User: What surface of the target does this minibinder cover? The target is the CRISPR system Cms protein Csm2, from Armatimonadota.

Target sequence: MNQQRRDDRGGRPPHQGGQQPQSAVNYQAMTDYFDEKGNLRKDVFVKWPKEIADNIRVSRTNMRRAFDLVSSMNFRIKMGEDRQAVLSSGIGSLHRFAQYQAGRDRTWDEAKRFIHPHCEAVLKDDKNFEGFYQLFQSVMAYLRR

Starting binder: MDDDISSLSEAQQKIYRLYKRLRNKAEDAFDDSEDYDTDDEDDPAAYVAVFNYIDELQDFLIKYLKKSEASQ

Folding the sequences together gives this model.
């Protein structure tokens, strides 16, 4: 009678033990983007972005909204607007955006935990912006659909 | 409300909107790919390479625009 339509509707309690988010990720520790030669660390391209993306529950399409703020800051700096003025305003906006999204939708909680420490790192030293941009772009590549 | 480029000239804003359009089309193509595997480092590397190319195109257009504006 139940040939092909067997399934695991609510019958997989032990299987769900591995679904925990990686909430213990130390996002602030990933803000040391550059080695002592001034090159981006290898971790920026694979290890960190994969770990970040594995914990984020926001879709790539929705994370793109946050990344758009970073892309616009990058463009305005390329066009010659004052770097510190652009970053002070734009990083503040990104920080508030992540706070607002997480306040209304818990799926943004982990994205905020990523975004906030990196915003703070850029505000402390604006040279960190290029590292943050590259890390965030790499995170986009590792996001699940 | 998301990105604020209103301080830029219309020509500069057109370059940014082209960048966003190209990026969004590339992301849609990756989102439509059923074979994209984040555990295969080659796939995320291809993603990043595409966006680096789009950034390079933008840099070229910016250089051209700045040369054009300097000729005024």
């Amino acid at each position: 009678m139940n040939q092909q339509r067997r399934d695991d509707r609510g019958g997989r309690p032990p299987h769900q033990g591995g679904q925990q988010p990686q909430s213990a990720v130390n996002y602030q520790a990933m803000t040391d983007y550059f080695d002592e030669k001034g090159n981006l660390r290898k971790d920026v391209f694979v290890k960190w972005p994969k770990e970040i993306a594995d914990n984020i529950r926001v879709s790539r399409t929705n994370m793109r909204r946050a990344f758009d703020l970073v892309s616009s800051m990058n463009f305005r700096i390329k066009m010659g607007e004052d770097r510190q003025a652009v970053l002070s305003s734009g990083i503040g906006s990104l920080h508030r955006f992540a706070q607002y999204q997480a306040g209304r939708d818990r799926t943004w909680d982990e994205a905020k935990r990523f975004i906030h420490p990196h915003c703070e790192a850029v505000l402390k030293d604006d040279k960190n912006f290029e590292g943050f941009y590259q890390l965030f772009q790499s995170v986009m590549a590792y996001l699940r659909r | 409300m998301d990105d604020d480029i209103s301080s830029l000239s219309e020509a500069q804003q057109k370059i940014y909107r082209l960048y966003k359009r190209l990026r969004n089309k590339a992301e849609d193509a990756f989102d439509d790919s059923e074979d994209y595997d984040t555990d295969d480092e080659d796939d995320p590397a291809a993603y990043v390479a595409v966006f680096n190319y789009i950034d390079e195109l933008q840099d070229f257009l910016i250089k051209y625009l700045k040369k054009s504006e300097a000729s005024q």

Expert: It covers a mostly helical face. The target's Phe75 and Met79 form a greasy patch at one end, Met140, Ala141 and Tyr142 form another, and charged residues including Arg60, Arg64 and Asp68 lie along the way. All structures and binding outcomes here are predictions from modeling, not measurements. Each trial is compared with the baseline, the best design so far.

User: What does Phe51→Met, in the binder's third helix, do?

Expert: It comes out ahead in the prediction and becomes the baseline. Both side chains only graze the target's Gln137, but the binder's neighboring Asn52 gains a hydrogen bond to that residue. Flexible methionine may let this stretch settle more comfortably than a rigid ring does.

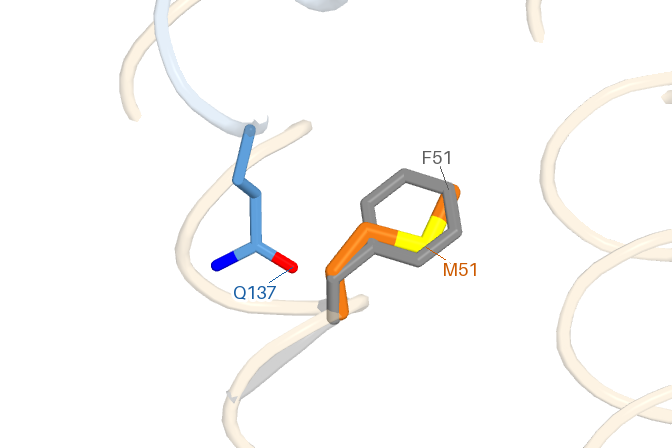
Phe51→Met beside Gln137, with the old side chain gray, the new one orange and the target's residues blue. The close-ups each come from a single predicted structure, whose polar contacts are dashed; the text follows the consensus of the predictions, so the two can differ.

User: And Asp31→Asn, in the second helix?

Expert: Predicted affinity rises, and the edit is kept. Aspartate forms salt bridges with the target's Arg60 and Arg64. Asparagine gives those up, but hydrogen bonds to Arg60, retains the bonds to Thr61 and Arg145, and rests against Arg145. A neutral amide may suit a spot where the binder already crowds several acids together.

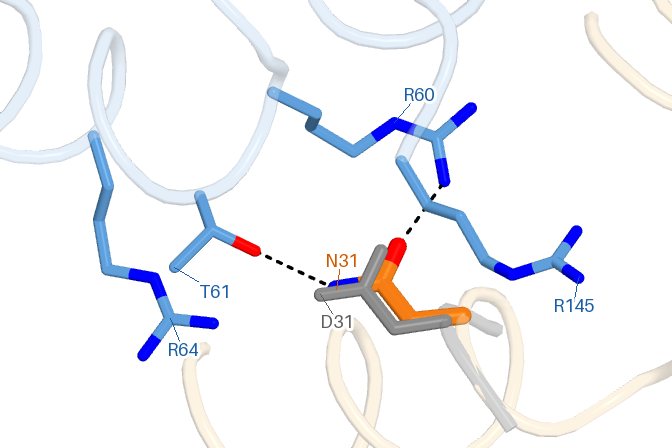
Asp31→Asn with the target's Arg60, Thr61, Arg64 and Arg145.

User: How does Thr38→Pro fare, in the loop after the second helix?

Expert: Predicted binding is about the same, so the baseline stays. Proline keeps threonine's contact with the target's Tyr142 and adds Arg144, which also forms a salt bridge with the binder's Asp39. The binder's Asn31 no longer rests against Arg145, so gains and losses may cancel.

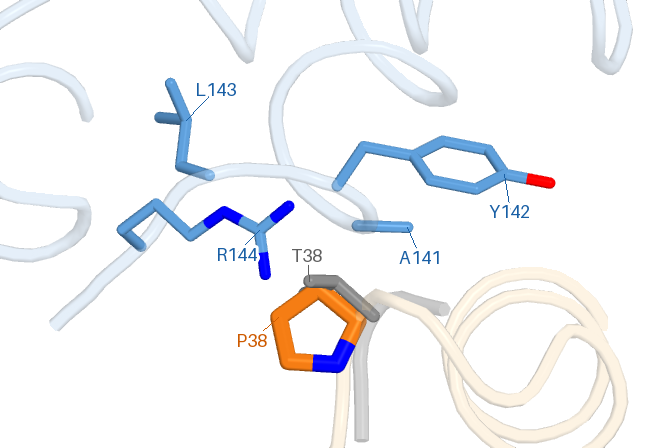
Thr38→Pro near the target's Tyr142 and Arg144.

User: What about Leu8→Phe, Tyr16→Phe, Asp55→Ser and Ile62→Thr together?

Expert: This is expected to be a weaker binder, and the edits are dropped. Phe8 keeps leucine's partners on the target, while Phe16 loses Ser72. Ser55 trades a hydrogen bond to Tyr133 for one to Lys78. Thr62, smaller and more polar than isoleucine, retains Met79 but loses Phe75 and Lys78. Thinner coverage of the greasy patch could be the cost, though no edit can be singled out.

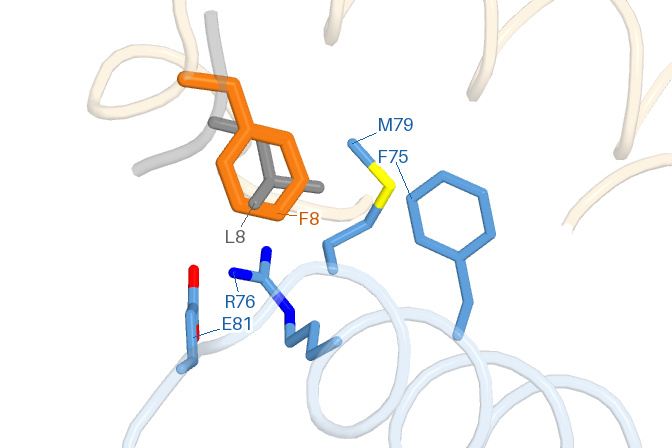
Leu8→Phe with the target's Phe75, Arg76, Met79 and Glu81.

User: What happens with Asp4→Phe, in the first helix?

Expert: It is predicted to be harmless but no help, and is not kept. Aspartate only brushes the target's Ser72 and Arg76, whereas the ring lies against Ser72. In exchange, the binder's Asp3 loses Ser72, Ser7 loses Glu81 and Leu8 loses Met79, which may offset the gain.

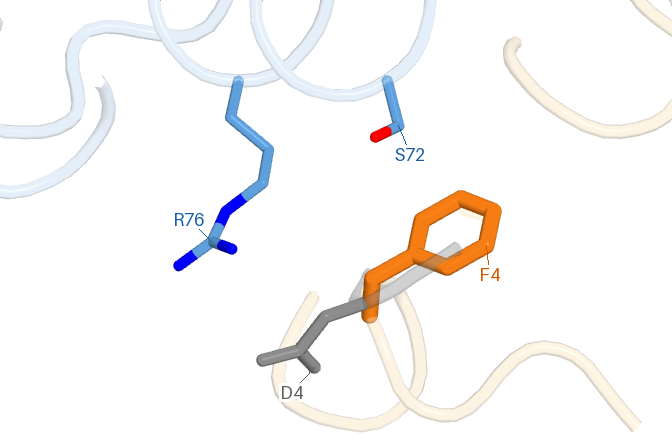
Asp4→Phe beside the target's Ser72 and Arg76.

User: And Ser6→Lys, in the same helix?

Expert: Predicted affinity holds level, and the baseline is unchanged. Neither side chain makes lasting contact with the target, so the new charge presumably has little to act on.

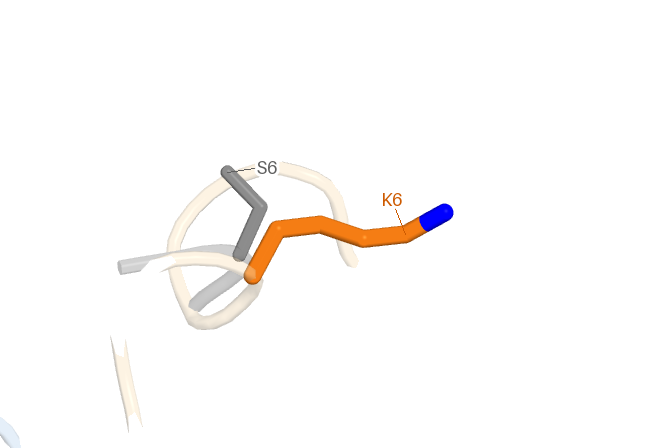
Ser6→Lys, with no target residue close enough to be drawn.

User: What comes of combining Tyr19→Glu, Arg23→His, Tyr47→Ile and Val48→Ala?

Expert: The set falls far behind in the prediction and is discarded. The binder shifts on the target. Glu19 loses tyrosine's contacts with Ser71 and Tyr133, and His23 bonds to Gln137 where arginine lay against Phe67. Ile47 keeps Ala141 but loses Arg60 and Met140, while Ala48 meets Phe45. Shrinking all these side chains probably removes surface that seats the binder, but their separate effects are unknown.

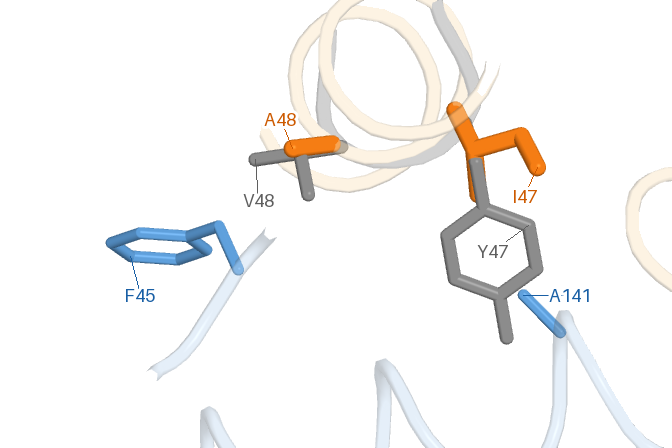
Tyr47→Ile and Val48→Ala with the target's Phe45 and Ala141, the old binder laid onto the new pose.

User: How about Lys20→Arg, in the second helix?

Expert: The prediction shows no real change, so lysine stays. Both residues form a salt bridge with the target's Asp68, and arginine also leans against it. Either positive side chain appears to serve.

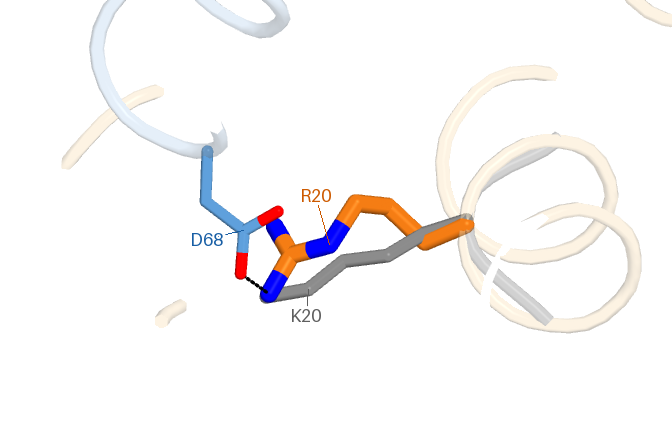
Lys20→Arg facing the target's Asp68.

User: What does Leu8→Tyr do, in the loop between the first two helices?

Expert: It is predicted to boost binding and joins the baseline. Tyrosine retains leucine's contacts with the target's Phe75, Met79 and Glu81 and adds a hydrogen bond to Glu81, while the binder's Ser7 loses its own. The binder's Ile15 and Tyr19 also gain contact with Met79 and Phe75, respectively. A ring with a polar tip seems well matched to a greasy patch bordered by an acid.

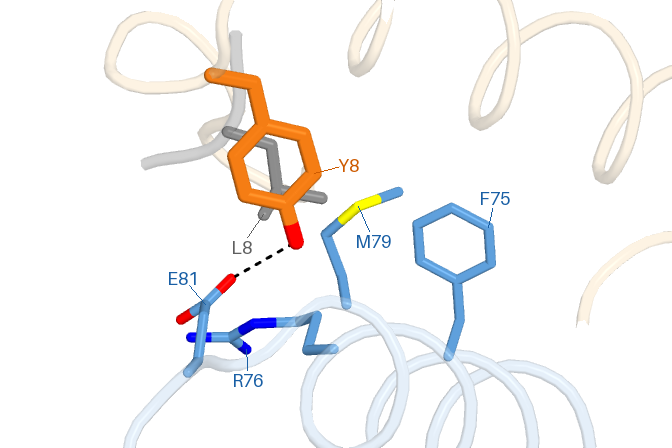
Leu8→Tyr with the target's Phe75, Arg76, Met79 and Glu81.

User: How does Asp4→Phe fare on this baseline?

Expert: It again comes out about even in the prediction and is left out. Aspartate has no stable partner here, and phenylalanine reaches the target's Ser72 and Arg76. However, the contacts just gained by the binder's Ile15 and Tyr19 disappear, so the interface may simply be rearranging.

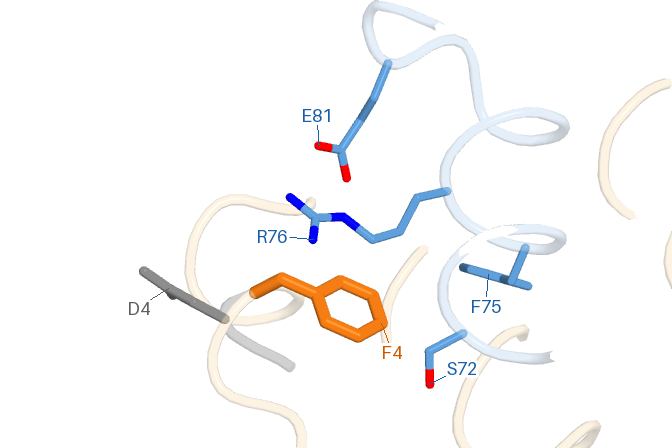
Asp4→Phe near the target's Ser72, Phe75, Arg76 and Glu81.

User: And Glu27→Asp, in the second helix?

Expert: Predicted affinity falls, so glutamate stays. Glutamate rests against the target's Arg64, and aspartate does too, while adding salt bridges to Arg60 and Arg64. Those contacts don't explain the decline. The shorter side chain may pull its neighbors out of place, since the binder's Asn24 loses its hydrogen bond to Arg64 and Arg23 changes partners.

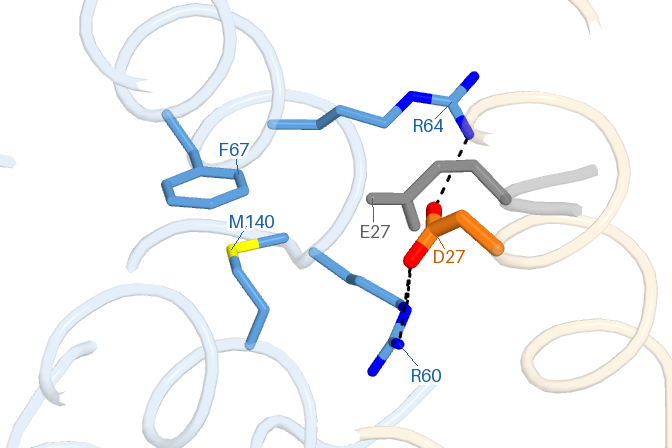
Glu27→Asp with the target's Arg60, Arg64, Phe67 and Met140.

User: What about Tyr36→Phe, in the loop after the second helix?

Expert: The edit is predicted to be harmful and is dropped. The ring still lies against the target's Arg60, but without a hydroxyl it cannot hydrogen bond to the backbone of Ala141. The binder's Ser33 also loses its bond to Arg145, and Glu41 its salt bridge with Lys50. That suggests the hydroxyl helps pin down the loop.

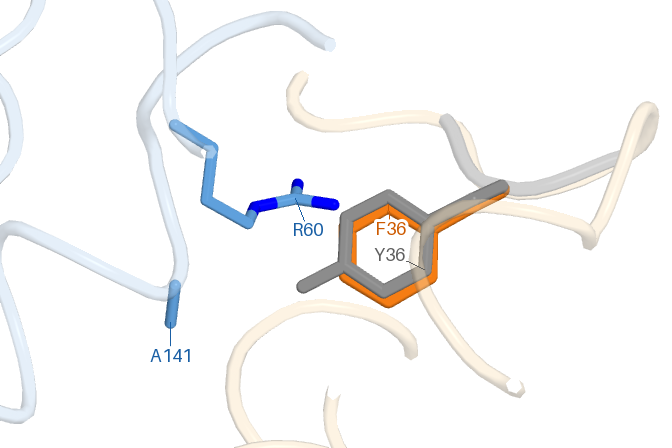
Tyr36→Phe beside the target's Arg60 and Ala141.

User: What happens with Tyr8→Arg, Gln12→Asn, Glu27→Ala and Tyr47→Arg?

Expert: Together they are predicted to diminish binding sharply, and none is kept. The binder can't be placed reliably, so its new contacts are unknown. In the baseline, Tyr8 and Gln12 touch the target's Met79, Glu27 touches Arg64, and Tyr47 covers Met140 and Ala141. Disturbing both ends and the middle at once may leave too little to anchor it.

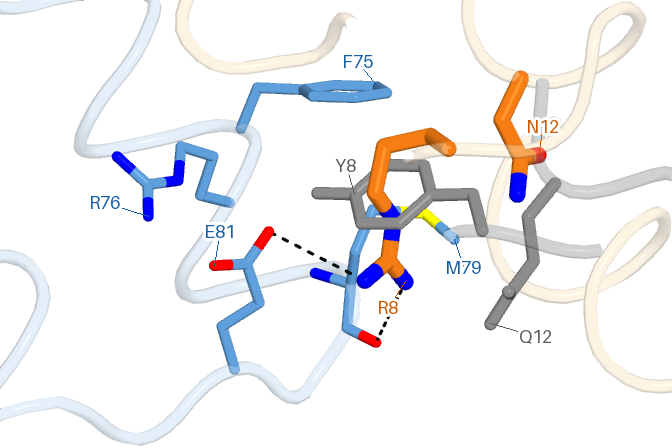
Tyr8→Arg and Gln12→Asn with the target's Phe75, Arg76, Met79 and Glu81.

User: And Tyr8→Asn by itself?

Expert: It comes out behind in the prediction, and tyrosine remains. Asparagine holds none of tyrosine's contacts with the target's Phe75, Met79 and Glu81. It is probably too short and polar to cover that patch.

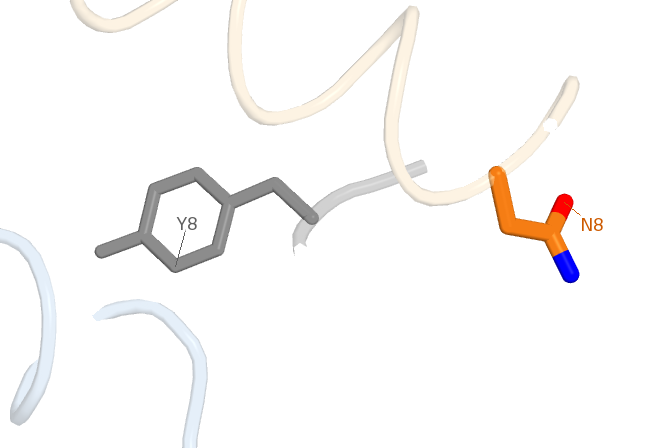
Tyr8→Asn, with the old binder laid onto the new pose and no target residue close enough to be drawn.

User: How do Asp4→Phe, Ile15→Val, Gln58→Arg and Leu65→Val do together?

Expert: They give what is expected to be a stronger binder, which becomes the baseline. Phe4 gains the target's Ser72 and Arg76, while Val15 keeps Phe75 but loses Met79. Arg58 lies against Phe75 as glutamine did, despite bringing a positive charge near Lys78. Position 65 stays clear of the target. Elsewhere, the binder's Lys20 regains its salt bridge with Asp68, and Arg23 trades Ser71 for Tyr133 and Gln137. Asp4→Phe alone made no predicted difference, so the gain presumably needs at least one of the other edits.

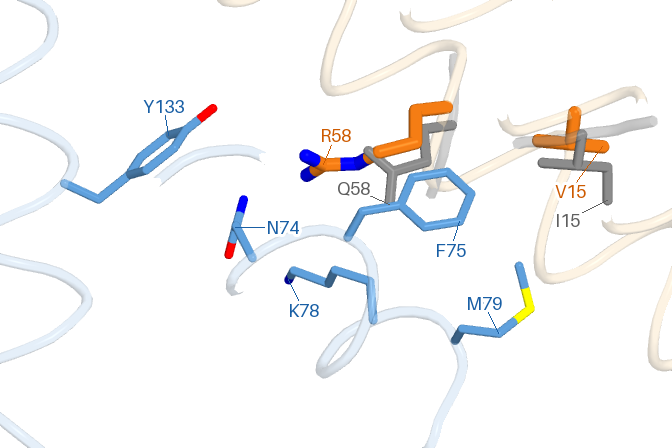
Gln58→Arg and Ile15→Val near the target's Phe75, Lys78 and Met79.

User: What does Tyr8→Arg do alone?

Expert: It is predicted to diminish binding and is not carried forward. Arginine touches the target's Met79 but loses Phe75 and Glu81, forming no salt bridge despite the opposite charges. The binder's Phe4 moves over to Met79 and Glu81, apparently without making up for the missing tyrosine.

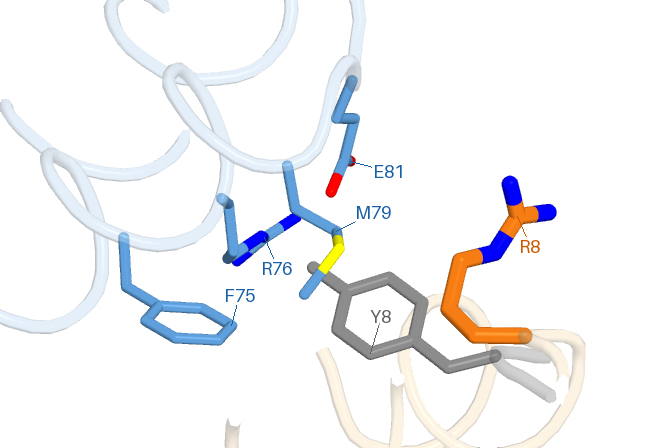
Tyr8→Arg with the target's Phe75, Arg76, Met79 and Glu81.

User: What about Val15→Leu, Asp28→Glu, Tyr36→Glu and Tyr47→Met?

Expert: Predicted affinity falls, and the baseline stands. Leu15 loses the target's Phe75, Glu28 loses the salt bridge with Arg64, and Glu36 loses both Arg60 and Ala141. Met47 retains Ala141 but not Met140. The result fits the earlier sign that Tyr36 matters, though any of these edits could contribute.

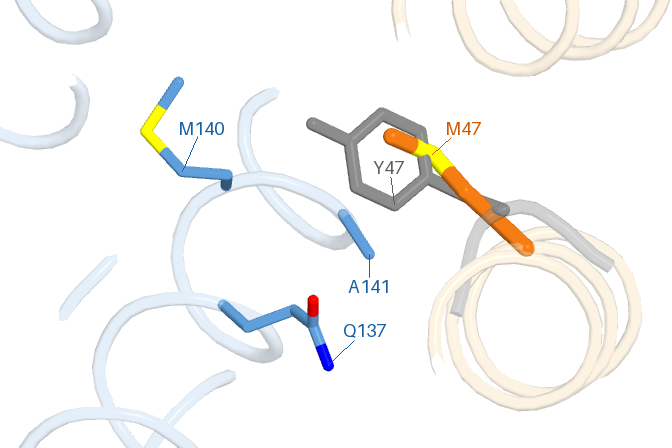
Tyr47→Met near the target's Gln137, Met140 and Ala141.

User: Which design is best overall, and what does this target want from a binder?

Expert: The best carries Asp4→Phe, Leu8→Tyr, Ile15→Val, Asp31→Asn, Phe51→Met, Gln58→Arg and Leu65→Val. It comes out far ahead of the start in the prediction, with a confidently modeled interface.

Final binder: MDDFISSYSEAQQKVYRLYKRLRNKAEDAFNDSEDYDTDDEDDPAAYVAVMNYIDELRDFLIKYVKKSEASQ

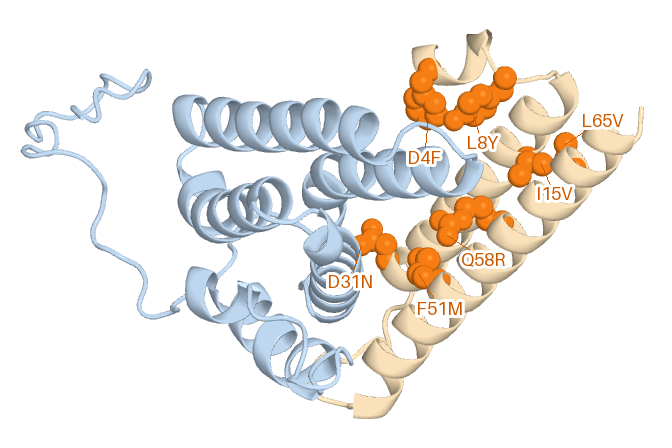
The whole final complex, with the target pale blue, the binder pale orange and side chains that differ from the start as orange spheres.

The predictions favor covering both greasy patches and hydrogen bonding at their edges. Around the target's Phe75 and Met79, they favor tyrosine at binder position 8, which also bonds to Glu81, supported by Val15, Tyr16, Tyr19 and Ile62. At the other end, the binder's Tyr36 appears to need its hydroxyl for the backbone of Ala141, while Tyr47 covers Met140 and Ala141. Tyrosines 19 and 47 are replaced only in groups of edits, so their individual value is less certain.

Between the patches, the predictions accept lysine or arginine at binder position 20, opposite the target's Asp68. They favor glutamate over aspartate at 27 and asparagine over aspartate at 31, near the target's arginines, and methionine over phenylalanine at 51, beside Gln137.

They disfavor asparagine or arginine at position 8, removing the hydroxyl at 36, and stripping several large interface side chains at once. Extra salt bridges are no guarantee either: at both 27 and 31, the residue without them comes out ahead in the prediction.